Redesigning an antibody Fv against a DUF1508 domain-containing protein

The most distinctive feature of this site is a phenylalanine on an exposed strand, a greasy aromatic side chain that follows directly after two lysines. Farther along the same strand come a threonine, an isoleucine and a glutamate, and an arginine sits nearby on a helix. A binder therefore meets an oily patch edged with positive charge, along with strand backbone that can hydrogen-bond to a loop laid beside it. The target is a DUF1508 domain-containing protein, and the binder is an antibody Fv. No laboratory affinity measurement supports anything said here about binding; structures and outcomes alike are computed predictions.

Target: MAAGKKFATIENHETNRRATCHYSSEWGEFTVRFFKGTEHQAGADYKTTDRVDALNTATHWSNEHGR

Starting heavy and light chains: VH: QVQLQESGPGLVKPSETLSLTCTVSGGSISSGNHWWGWIRQPPGKGLEWIGSIDKSGDTFYNPSLKSRVTISVDTSKNQFSLKMNSMTAADTAVYYCARDGEYSGRLRIYVPGSGFVYWGQGTLVTVSS VL: QSALTQPPSVSGAPGQRVAISCTGSSANIGGSNLFHWYQQLPRTAPKLLIYGNSNRPSGVPDRFSGSQSGTSASLVITGLQPEDEADYFCQSTGSNSPAIVFGTGTKVTVL

Backbone model:
Amino acid sequence: MAAGKKFATIENHETNRRATCHYSSEWGEFTVRFFKGTEHQAGADYKTTDRVDALNTATHWSNEHGR
Amino acid sequence: QVQLQESGPGLVKPSETLSLTCTVSGGSISSGNHWWGWIRQPPGKGLEWIGSIDKSGDTFYNPSLKSRVTISVDTSKNQFSLKMNSMTAADTAVYYCARDGEYSGRLRIYVPGSGFVYWGQGTLVTVSS
Amino acid sequence: QSALTQPPSVSGAPGQRVAISCTGSSANIGGSNLFHWYQQLPRTAPKLLIYGNSNRPSGVPDRFSGSQSGTSASLVITGLQPEDEADYFCQSTGSNSPAIVFGTGTKVTVL
Repeated sequence: MAAGKKFATIENHETNRRATCHYSSEWGEFTVRFFKGTEHQAGADYKTTDRVDALNTATHWSNEHGR
Repeated sequence: QVQLQESGPGLVKPSETLSLTCTVSGGSISSGNHWWGWIRQPPGKGLEWIGSIDKSGDTFYNPSLKSRVTISVDTSKNQFSLKMNSMTAADTAVYYCARDGEYSGRLRIYVPGSGFVYWGQGTLVTVSS
Repeated sequence: QSALTQPPSVSGAPGQRVAISCTGSSANIGGSNLFHWYQQLPRTAPKLLIYGNSNRPSGVPDRFSGSQSGTSASLVITGLQPEDEADYFCQSTGSNSPAIVFGTGTKVTVL
């Protein structure tokens, strides 16, 4: 399924990690995409129906070093 | 310092389309991942969010207005724009453009509804025959 | 859906304390617990006054403070000054969608 419209970007310039949160109104679903720099971590997309869960997951990913 | 300026016609006939442009200076729409919003205020009344856009062209709209509103961005001109179809007298208002804030710290978090930090001066749009 | 509810007006004498309530419900903001406040002087654009419930942007005097409980928020002005006479709006963001919701607005009058 398409990830939906991006509504949040979380960046950590110290770790070069970034995450984006997307919302699909058609499916009522949030998707988190994970990046190291500009590189999308294919196959790691996280899906949830809870906006807060999406934001927390994106935040946790962006805080991590070297994973 | 980021500055925003609305431009467009002050008078629109009923049933016609409003077209407004917000020109950004002192900063760049393509720098960072901020959300850029349109907000209106009928004379003597409260604020109503119309919609917001980011540099990638992702948009979110007030559900009550969504059917008649299109917001667009042109990063090469450092502008974003509002079109609102089927204008009526009830749409008479001061129209503001504004930049949404970010949460800053170790992380930078760009999400709609972080608080509008920079506002244009506003432009009155009157809908009248 | 409706705006967040604020009293239409509050008043106080110079030096006094006034408080402005901002009431949401599960129906319009879901479980959101983040509120912002704006001051709007006559014929000017709104100015961000408080963000994230209680944080003051640079340049906002510490006599302005905000707080939140559940789906409601409060703005308090202590040491009320004549220049505080303005309209005040709260804002929240829906927890289940990226929609932005403003309060109905409160006129503060300095007696």

Binder residues carry the prefix H: or L: and are numbered sequentially along each chain; residues without a prefix belong to the target. The phenylalanine is Phe7, the lysines are Lys5 and Lys6, and the helical arginine is Arg51. Each mutant was compared with the parent, the best design up to that point.

The first mutant carried H:Pro112 to Leu, in the long third loop of the heavy chain. The proline lay against Phe7 but made no backbone hydrogen bond there. The substitution was predicted to improve binding by a large margin, and Leu112 became part of the parent. The leucine kept the contact with Phe7 and added backbone hydrogen bonds to Phe7 and Arg51. Proline lacks the backbone N-H that other residues have, which probably explains much of the gain.

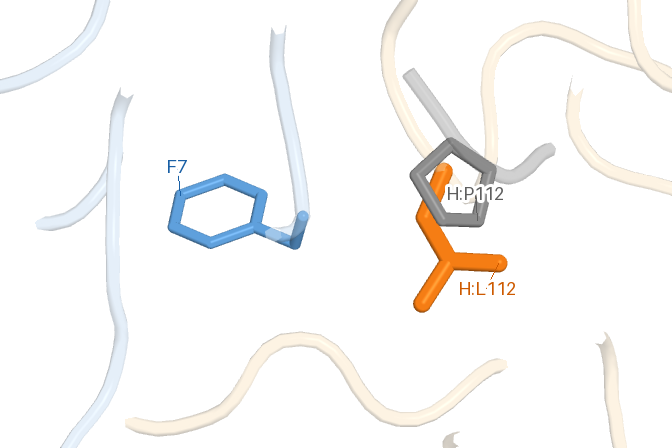
Close-up of H:Pro112 to Leu beside target Phe7, with the old side chain in gray, the new one in orange and the target residue in blue. Dashes in these pictures mark polar contacts in a single prediction; the discussion ignores those that don't recur across predictions.

The next mutant combined H:Asn33 to Lys, H:Leu107 to Gln, H:Ile109 to Asn and H:Leu112 to Gln. Asn33 touched Thr9 and hydrogen-bonded to Glu11; Leu107 covered Ile10, Asn12, Ser62 and Asn63; Ile109 lay on Ile10; and Leu112 met Phe7. The model ranked this mutant far lower than the parent, which stayed unchanged. Lys33 gained a salt bridge with Glu11, and Gln112 kept its predecessor's contacts, but Gln107 reached only Ile10 and Ser62. Placing polar side chains over nonpolar ones such as Ile10 may have been costly, though the four substitutions cannot be separated.

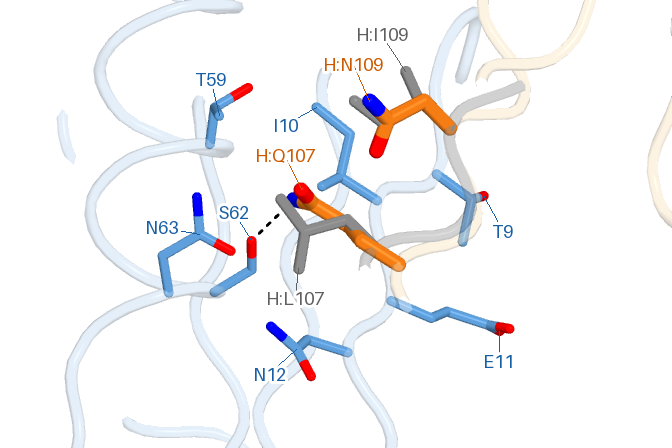
Close-up of H:Leu107 to Gln and H:Ile109 to Asn, with target Thr9, Ile10, Glu11, Asn12, Thr59, Ser62 and Asn63.

Another mutant changed the same loop with H:Gly105 to Thr, H:Arg106 to Leu, H:Leu107 to Met and H:Ile109 to Met. In the parent, Gly105 grazed His13, Arg106 formed a salt bridge with Glu14 and a backbone pairing with His13, and Leu107 and Ile109 covered Ile10. Predicted affinity was about level with the parent's, so nothing was carried forward. Leu106 lost the salt bridge, while both methionines stayed on Ile10. Methionine is also nonpolar, which may be why those two positions held their contacts.

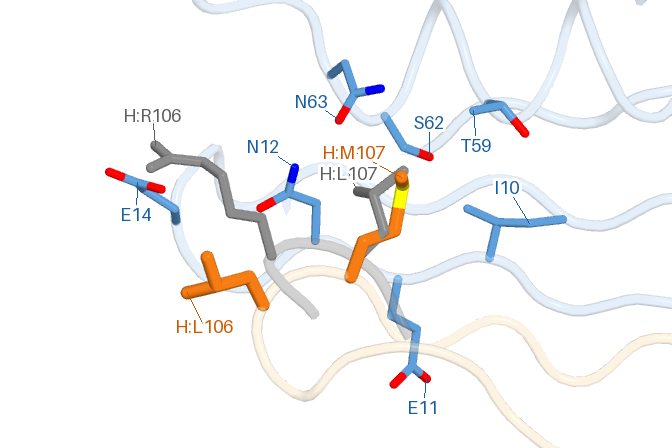
Close-up of H:Leu107 to Met and H:Arg106 to Leu, with target Ile10, Glu11, Asn12, Glu14, Thr59, Ser62 and Asn63.

H:Asp58 to Asn and L:Thr93 to Val were then tested together. Asp58, in the second heavy-chain loop, formed a salt bridge with Lys6; Thr93, in the third light-chain loop, only just reached Arg51. By the model, the double mutant was more likely to bind than the parent, and both substitutions were kept. Asn58 made only slight contact with the lysines, but Val93 now lay against Arg51, which also gained hydrogen bonds from L:Asn33 and the backbone of L:Gly94. The closer light-chain contact may have outweighed the lost salt bridge, although neither substitution was tested alone.

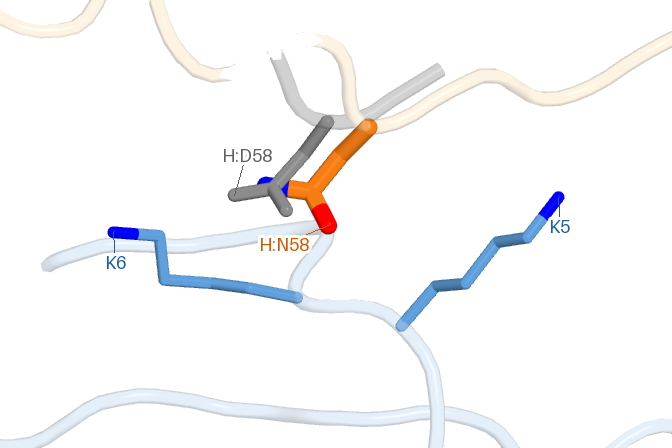
Close-up of H:Asp58 to Asn, with target Lys5 and Lys6.

H:Ile109 to Tyr came next, paired with L:Gly94 to Asn. Ile109 sat on Ile10, and Gly94 used its backbone to hydrogen-bond Arg51. The mutant scored about the same as the parent, which was retained. Tyr109 still covered Ile10 and Asn94 kept the backbone bond. Tyrosine's aromatic ring can also cover a nonpolar side chain, which fits the unchanged prediction.

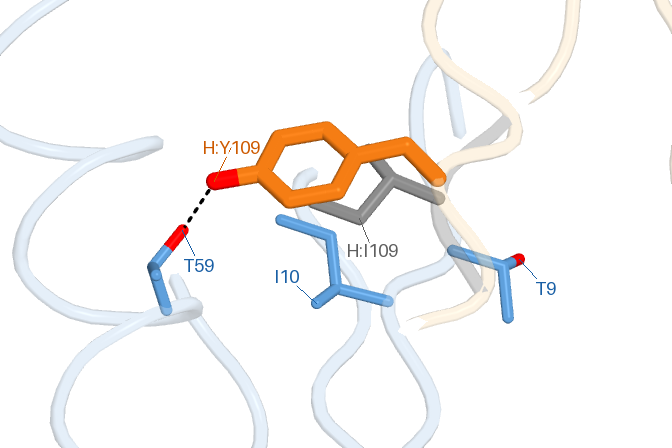
Close-up of H:Ile109 to Tyr, with target Thr9, Ile10 and Thr59.

Four heavy-chain substitutions followed: H:Asn33 to Arg, H:Trp35 to Phe, H:Leu107 to Ala and H:Tyr110 to Phe. Asn33 touched Thr9; Trp35 lay on Lys6 and Phe7, with a side-chain hydrogen bond to the Phe7 backbone; Leu107 spanned Ile10, Asn12, Thr59, Ser62 and Asn63; and Tyr110 paired with Thr9 through its backbone. Predicted affinity rose, and all four entered the parent. Arg33 formed a salt bridge with Glu11 despite lying near the like-charged Lys6. Phe35 kept only Phe7, Ala107 kept only Asn12, and Phe110 preserved the backbone pairing. H:Asn58 now contacted both lysines. The opposite charges of Arg33 and Glu11 may have helped, but no single substitution can take the credit.

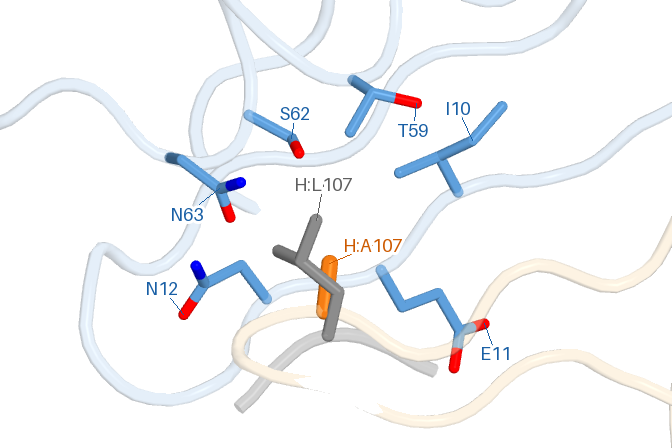
Close-up of H:Leu107 to Ala, with target Ile10, Glu11, Asn12, Thr59, Ser62 and Asn63.

A mutant spanning both chains carried H:Thr59 to Ala, H:Arg108 to Tyr, L:Asn96 to Trp and L:Pro98 to Trp. Thr59 and Arg108 made backbone hydrogen bonds to Lys5 and Glu11, Asn96 made slight contact near Tyr23, and Pro98 touched Phe7, Tyr23 and Phe30. It ranked lower than the parent in the predictions and was dropped. Both heavy-chain backbone bonds survived, but Trp98 kept only Tyr23. Two bulky tryptophans may have been hard to fit here, though the heavy-chain changes could also have contributed.

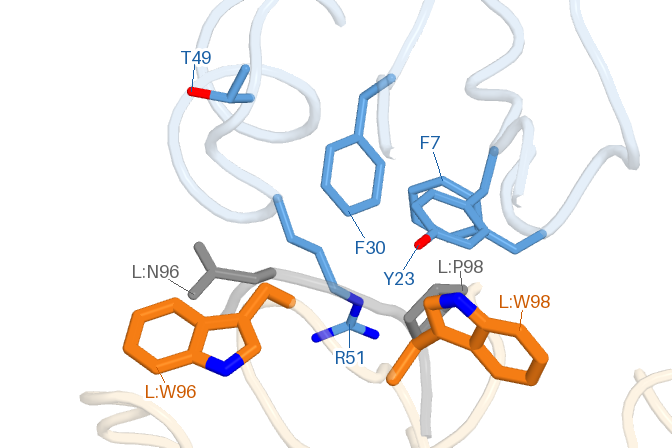
Close-up of L:Pro98 to Trp and L:Asn96 to Trp, with target Phe7, Tyr23, Phe30, Thr49 and Arg51.

H:Phe110 to Val was tested alone. Phe110 met the target through its backbone pairing with Thr9. The model saw no real difference in binding, and the parent stood. Val110 made the same pairing, which suggests that the side chain matters little here.

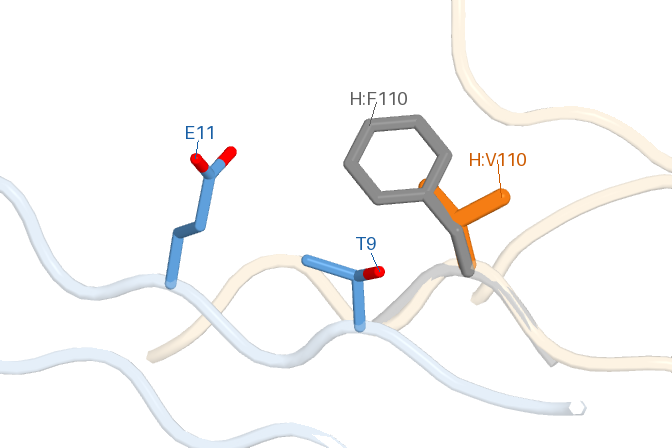
Close-up of H:Phe110 to Val, with target Thr9 and Glu11.

L:Pro98 to Val was also a single substitution, at a residue touching Phe7, Tyr23 and Phe30. Predicted affinity was essentially unchanged, and proline was retained. Valine held on to Phe7 and Tyr23 but lost Phe30; as another small nonpolar residue, it probably replaces proline adequately.

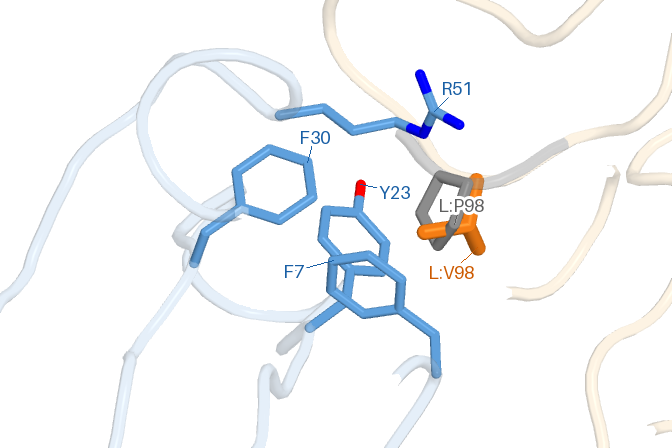
Close-up of L:Pro98 to Val, with target Phe7, Tyr23, Phe30 and Arg51.

The next combination was H:Phe60 to Leu, H:Phe110 to Tyr, H:Leu112 to Ile and L:Gly94 to Arg. Phe60 covered Lys5, Lys6 and Phe7, while the other three made backbone hydrogen bonds to Thr9, Phe7 and Arg51 respectively. The mutant ranked level with the parent in the model, so none was adopted. Leu60 kept only Phe7, yet all three backbone bonds remained, which may have helped hold the prediction steady.

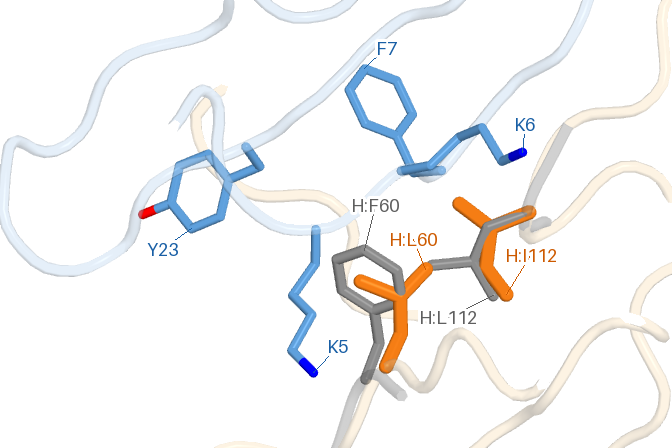
Close-up of H:Phe60 to Leu and H:Leu112 to Ile, with target Lys5, Lys6, Phe7 and Tyr23.

H:Ala107 to Leu was then combined with L:Ser32 to Ile, L:Asn96 to Tyr and L:Ser97 to Val. Ala107 touched Asn12, Ser32 lay on Val52, Asn96 made slight contact near Tyr23, and Ser97 lay against Tyr23. This mutant was less likely to bind than the parent, by the model, and was set aside. Leu107 regained Ile10, Asn12, Ser62 and Asn63, but Ile32 lost its steady contact and H:Arg106 lost its hold on Asn63. The contacts do not show which change was responsible.

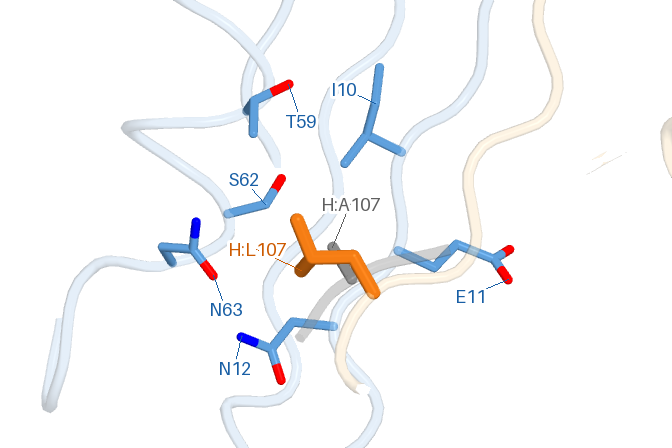
Close-up of H:Ala107 to Leu, with target Ile10, Glu11, Asn12, Thr59, Ser62 and Asn63.

H:Phe35 to Trp and H:Leu112 to Val were made together. Phe35 lay on Phe7, and Leu112 paired with the Phe7 backbone. The pair scored about even with the parent in the predictions and was not adopted. Trp35 recovered Lys6 and a side-chain hydrogen bond to the Phe7 backbone, while Val112 kept its pairing. Both new residues are largely nonpolar, which suits Phe7.

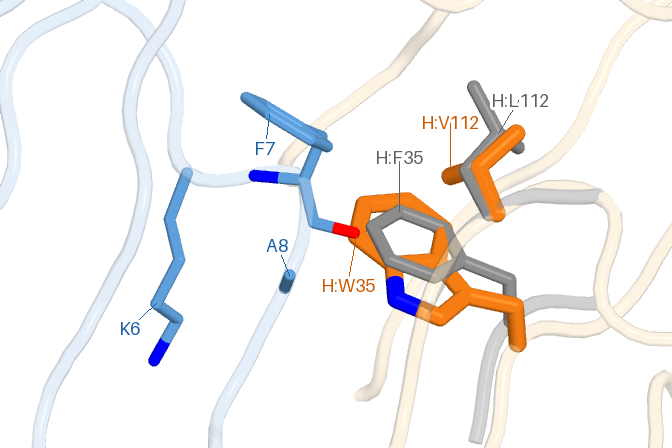
Close-up of H:Phe35 to Trp and H:Leu112 to Val, with target Lys6, Phe7 and Ala8.

Another mutant joined H:Leu112 to Gly with L:Val93 to Arg, L:Gly94 to Asp and L:Ser95 to Glu. Leu112 paired with Phe7, Val93 lay on Arg51, and Gly94 and Ser95 both made backbone hydrogen bonds to Arg51. It was predicted to impair binding severely, and the parent was kept. The model gave no reliable placement for the mutant, so its contacts cannot be read. An arginine at 93 could repel Arg51, but that is only one possible cause among four changes.

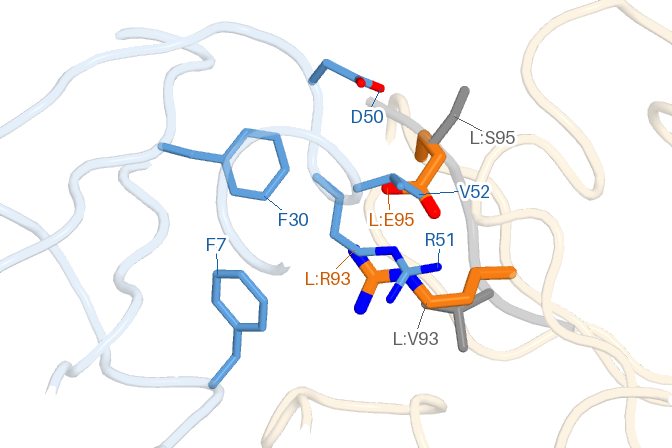
Close-up of L:Ser95 to Glu and L:Val93 to Arg, laid onto the earlier design's pose, with target Phe7, Phe30, Asp50, Arg51 and Val52.

L:Ser95 to Tyr tested one of those positions alone. Ser95 paired with Arg51 through its backbone. Predicted binding was about the same, and serine stayed. Tyr95 lost the pairing and made only glancing contact with Arg51, so that bond is probably not essential by itself.

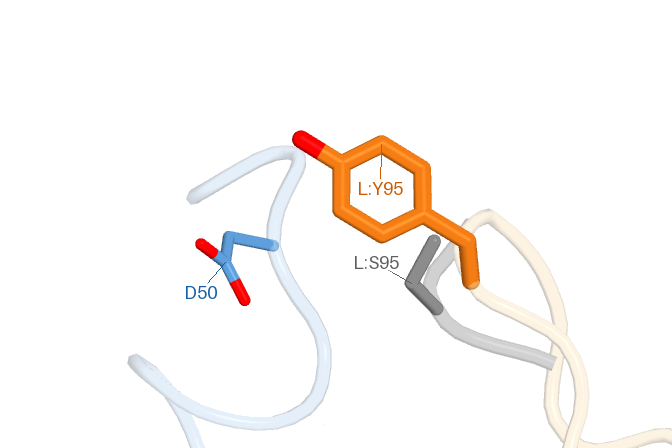
Close-up of L:Ser95 to Tyr, with target Asp50.

H:Phe60 to Tyr was grouped with H:Phe110 to Leu, L:Ser32 to Ile and L:Gly94 to Gln. Phe60 covered Lys5, Lys6 and Phe7, Phe110 and Gly94 made backbone bonds to Thr9 and Arg51, and Ser32 lay on Val52. The mutant ranked far below the parent in the model and was rejected. Tyr60 actually gained Tyr23 and a side-chain hydrogen bond to the Lys5 backbone, and both backbone bonds persisted. Ile32 lost most of its contact with Val52, but the contacts do not account for so large a fall.

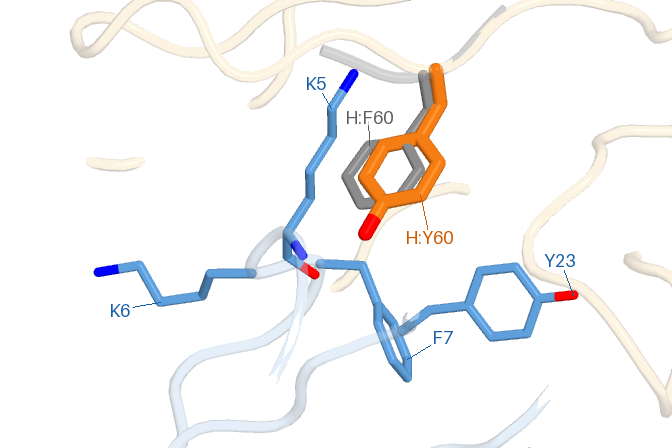
Close-up of H:Phe60 to Tyr, with target Lys5, Lys6, Phe7 and Tyr23.

H:Asn58 to Asp restored the original acid in the newer parent. Asn58 touched both lysines and hydrogen-bonded through its side chain to the Lys6 backbone. The predicted affinity barely moved, and asparagine was retained. Asp58 kept those contacts and added a salt bridge with Lys6, as did H:Asp54. Opposite charge suits lysine, but here it brought no clear predicted benefit.

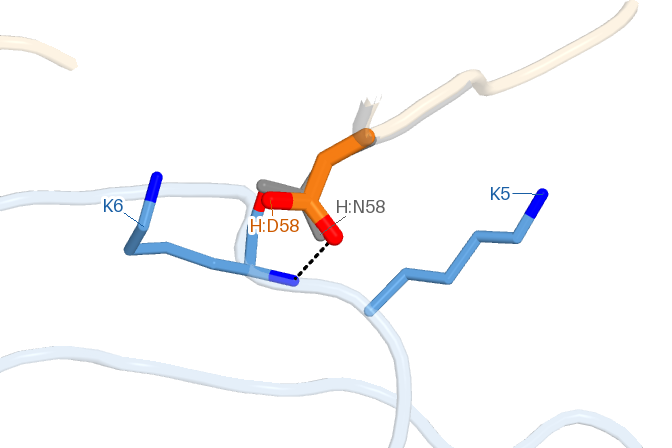
Close-up of H:Asn58 to Asp, with target Lys5 and Lys6.

H:Asn58 to Glu placed a longer acid at the same position, in place of the same asparagine contacts. Again the model put mutant and parent about level, and the parent was unchanged. Glu58 touched only Lys5, so its extra length did not secure Lys6.

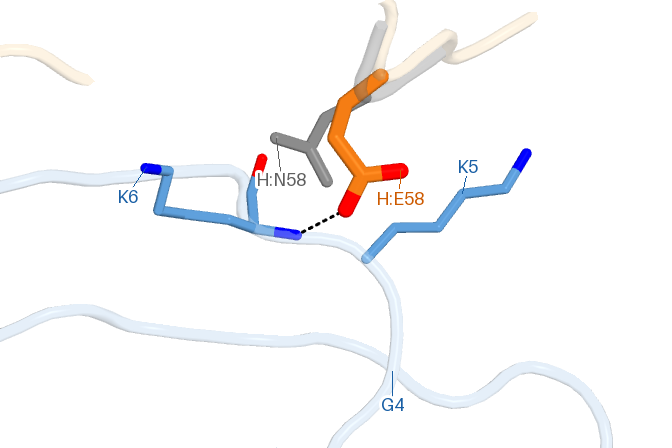
Close-up of H:Asn58 to Glu, with target Gly4, Lys5 and Lys6.

H:Phe110 to Tyr, made alone, returned the original tyrosine to the residue that pairs with Thr9 through its backbone. Predicted binding was again about equal, and phenylalanine stayed. Tyr110 kept the pairing, in line with a position that works mainly through its backbone.

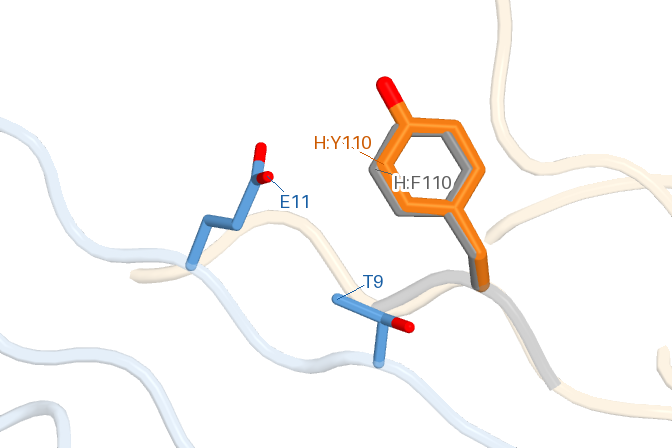
Close-up of H:Phe110 to Tyr, with target Thr9 and Glu11.

The overall best was therefore the mutant that brought in H:Arg33, H:Phe35, H:Ala107 and H:Phe110, on top of H:Leu112, H:Asn58 and L:Val93. It was predicted to bind far better than the starting design.

Best design, heavy and light chains: VH: QVQLQESGPGLVKPSETLSLTCTVSGGSISSGRHFWGWIRQPPGKGLEWIGSIDKSGNTFYNPSLKSRVTISVDTSKNQFSLKMNSMTAADTAVYYCARDGEYSGRARIFVLGSGFVYWGQGTLVTVSS VL: QSALTQPPSVSGAPGQRVAISCTGSSANIGGSNLFHWYQQLPRTAPKLLIYGNSNRPSGVPDRFSGSQSGTSASLVITGLQPEDEADYFCQSVGSNSPAIVFGTGTKVTVL

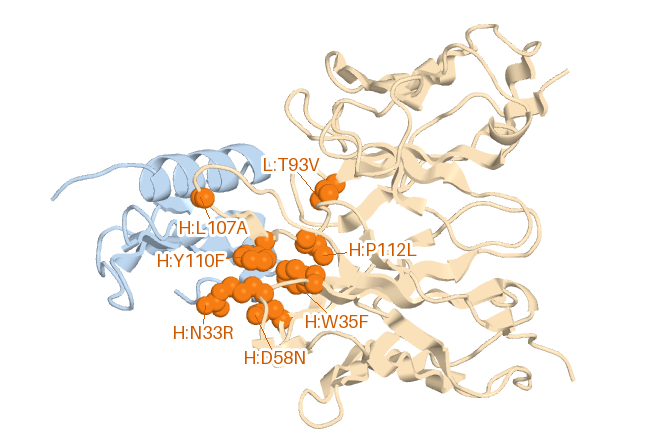
The whole final complex, with the target in pale blue, the binder in pale orange and the side chains that differ from the start as orange spheres.

What the predictions favor for this target is, first, a third heavy-chain loop that runs beside the strand and pairs with its backbone. H:108, H:110 and H:112 do this opposite Glu11, Thr9 and Phe7. Position 112 should avoid proline; leucine gave the clear gain, and isoleucine and valine appeared in mutants that held level. At 110, phenylalanine, tyrosine and valine were nearly interchangeable.

Around that framework, Phe7 wants nonpolar or aromatic cover: phenylalanine or tryptophan at H:35, phenylalanine or perhaps leucine at H:60, and proline or valine at L:98. Ile10 accepted isoleucine, methionine or tyrosine at H:109, whereas asparagine appeared only in a mutant that fell badly. An arginine at H:33 can reach Glu11, though its own contribution was never isolated. Asparagine, aspartate and glutamate at H:58 scored alike beside the lysines, so a salt bridge there is optional.

On the light chain, Arg51 is the main partner. Valine at L:93 arrived with an improvement, and the backbone at L:94 reached Arg51 with several different side chains. It seems prudent to avoid crowding L:96 and L:98 with tryptophan, replacing L:Ser32 with isoleucine, or loading L:93 to L:95 with charge all at once. Each of those warnings comes from combined substitutions and remains tentative. So does the choice at H:107, where alanine came with a gain and leucine with a loss, but never alone.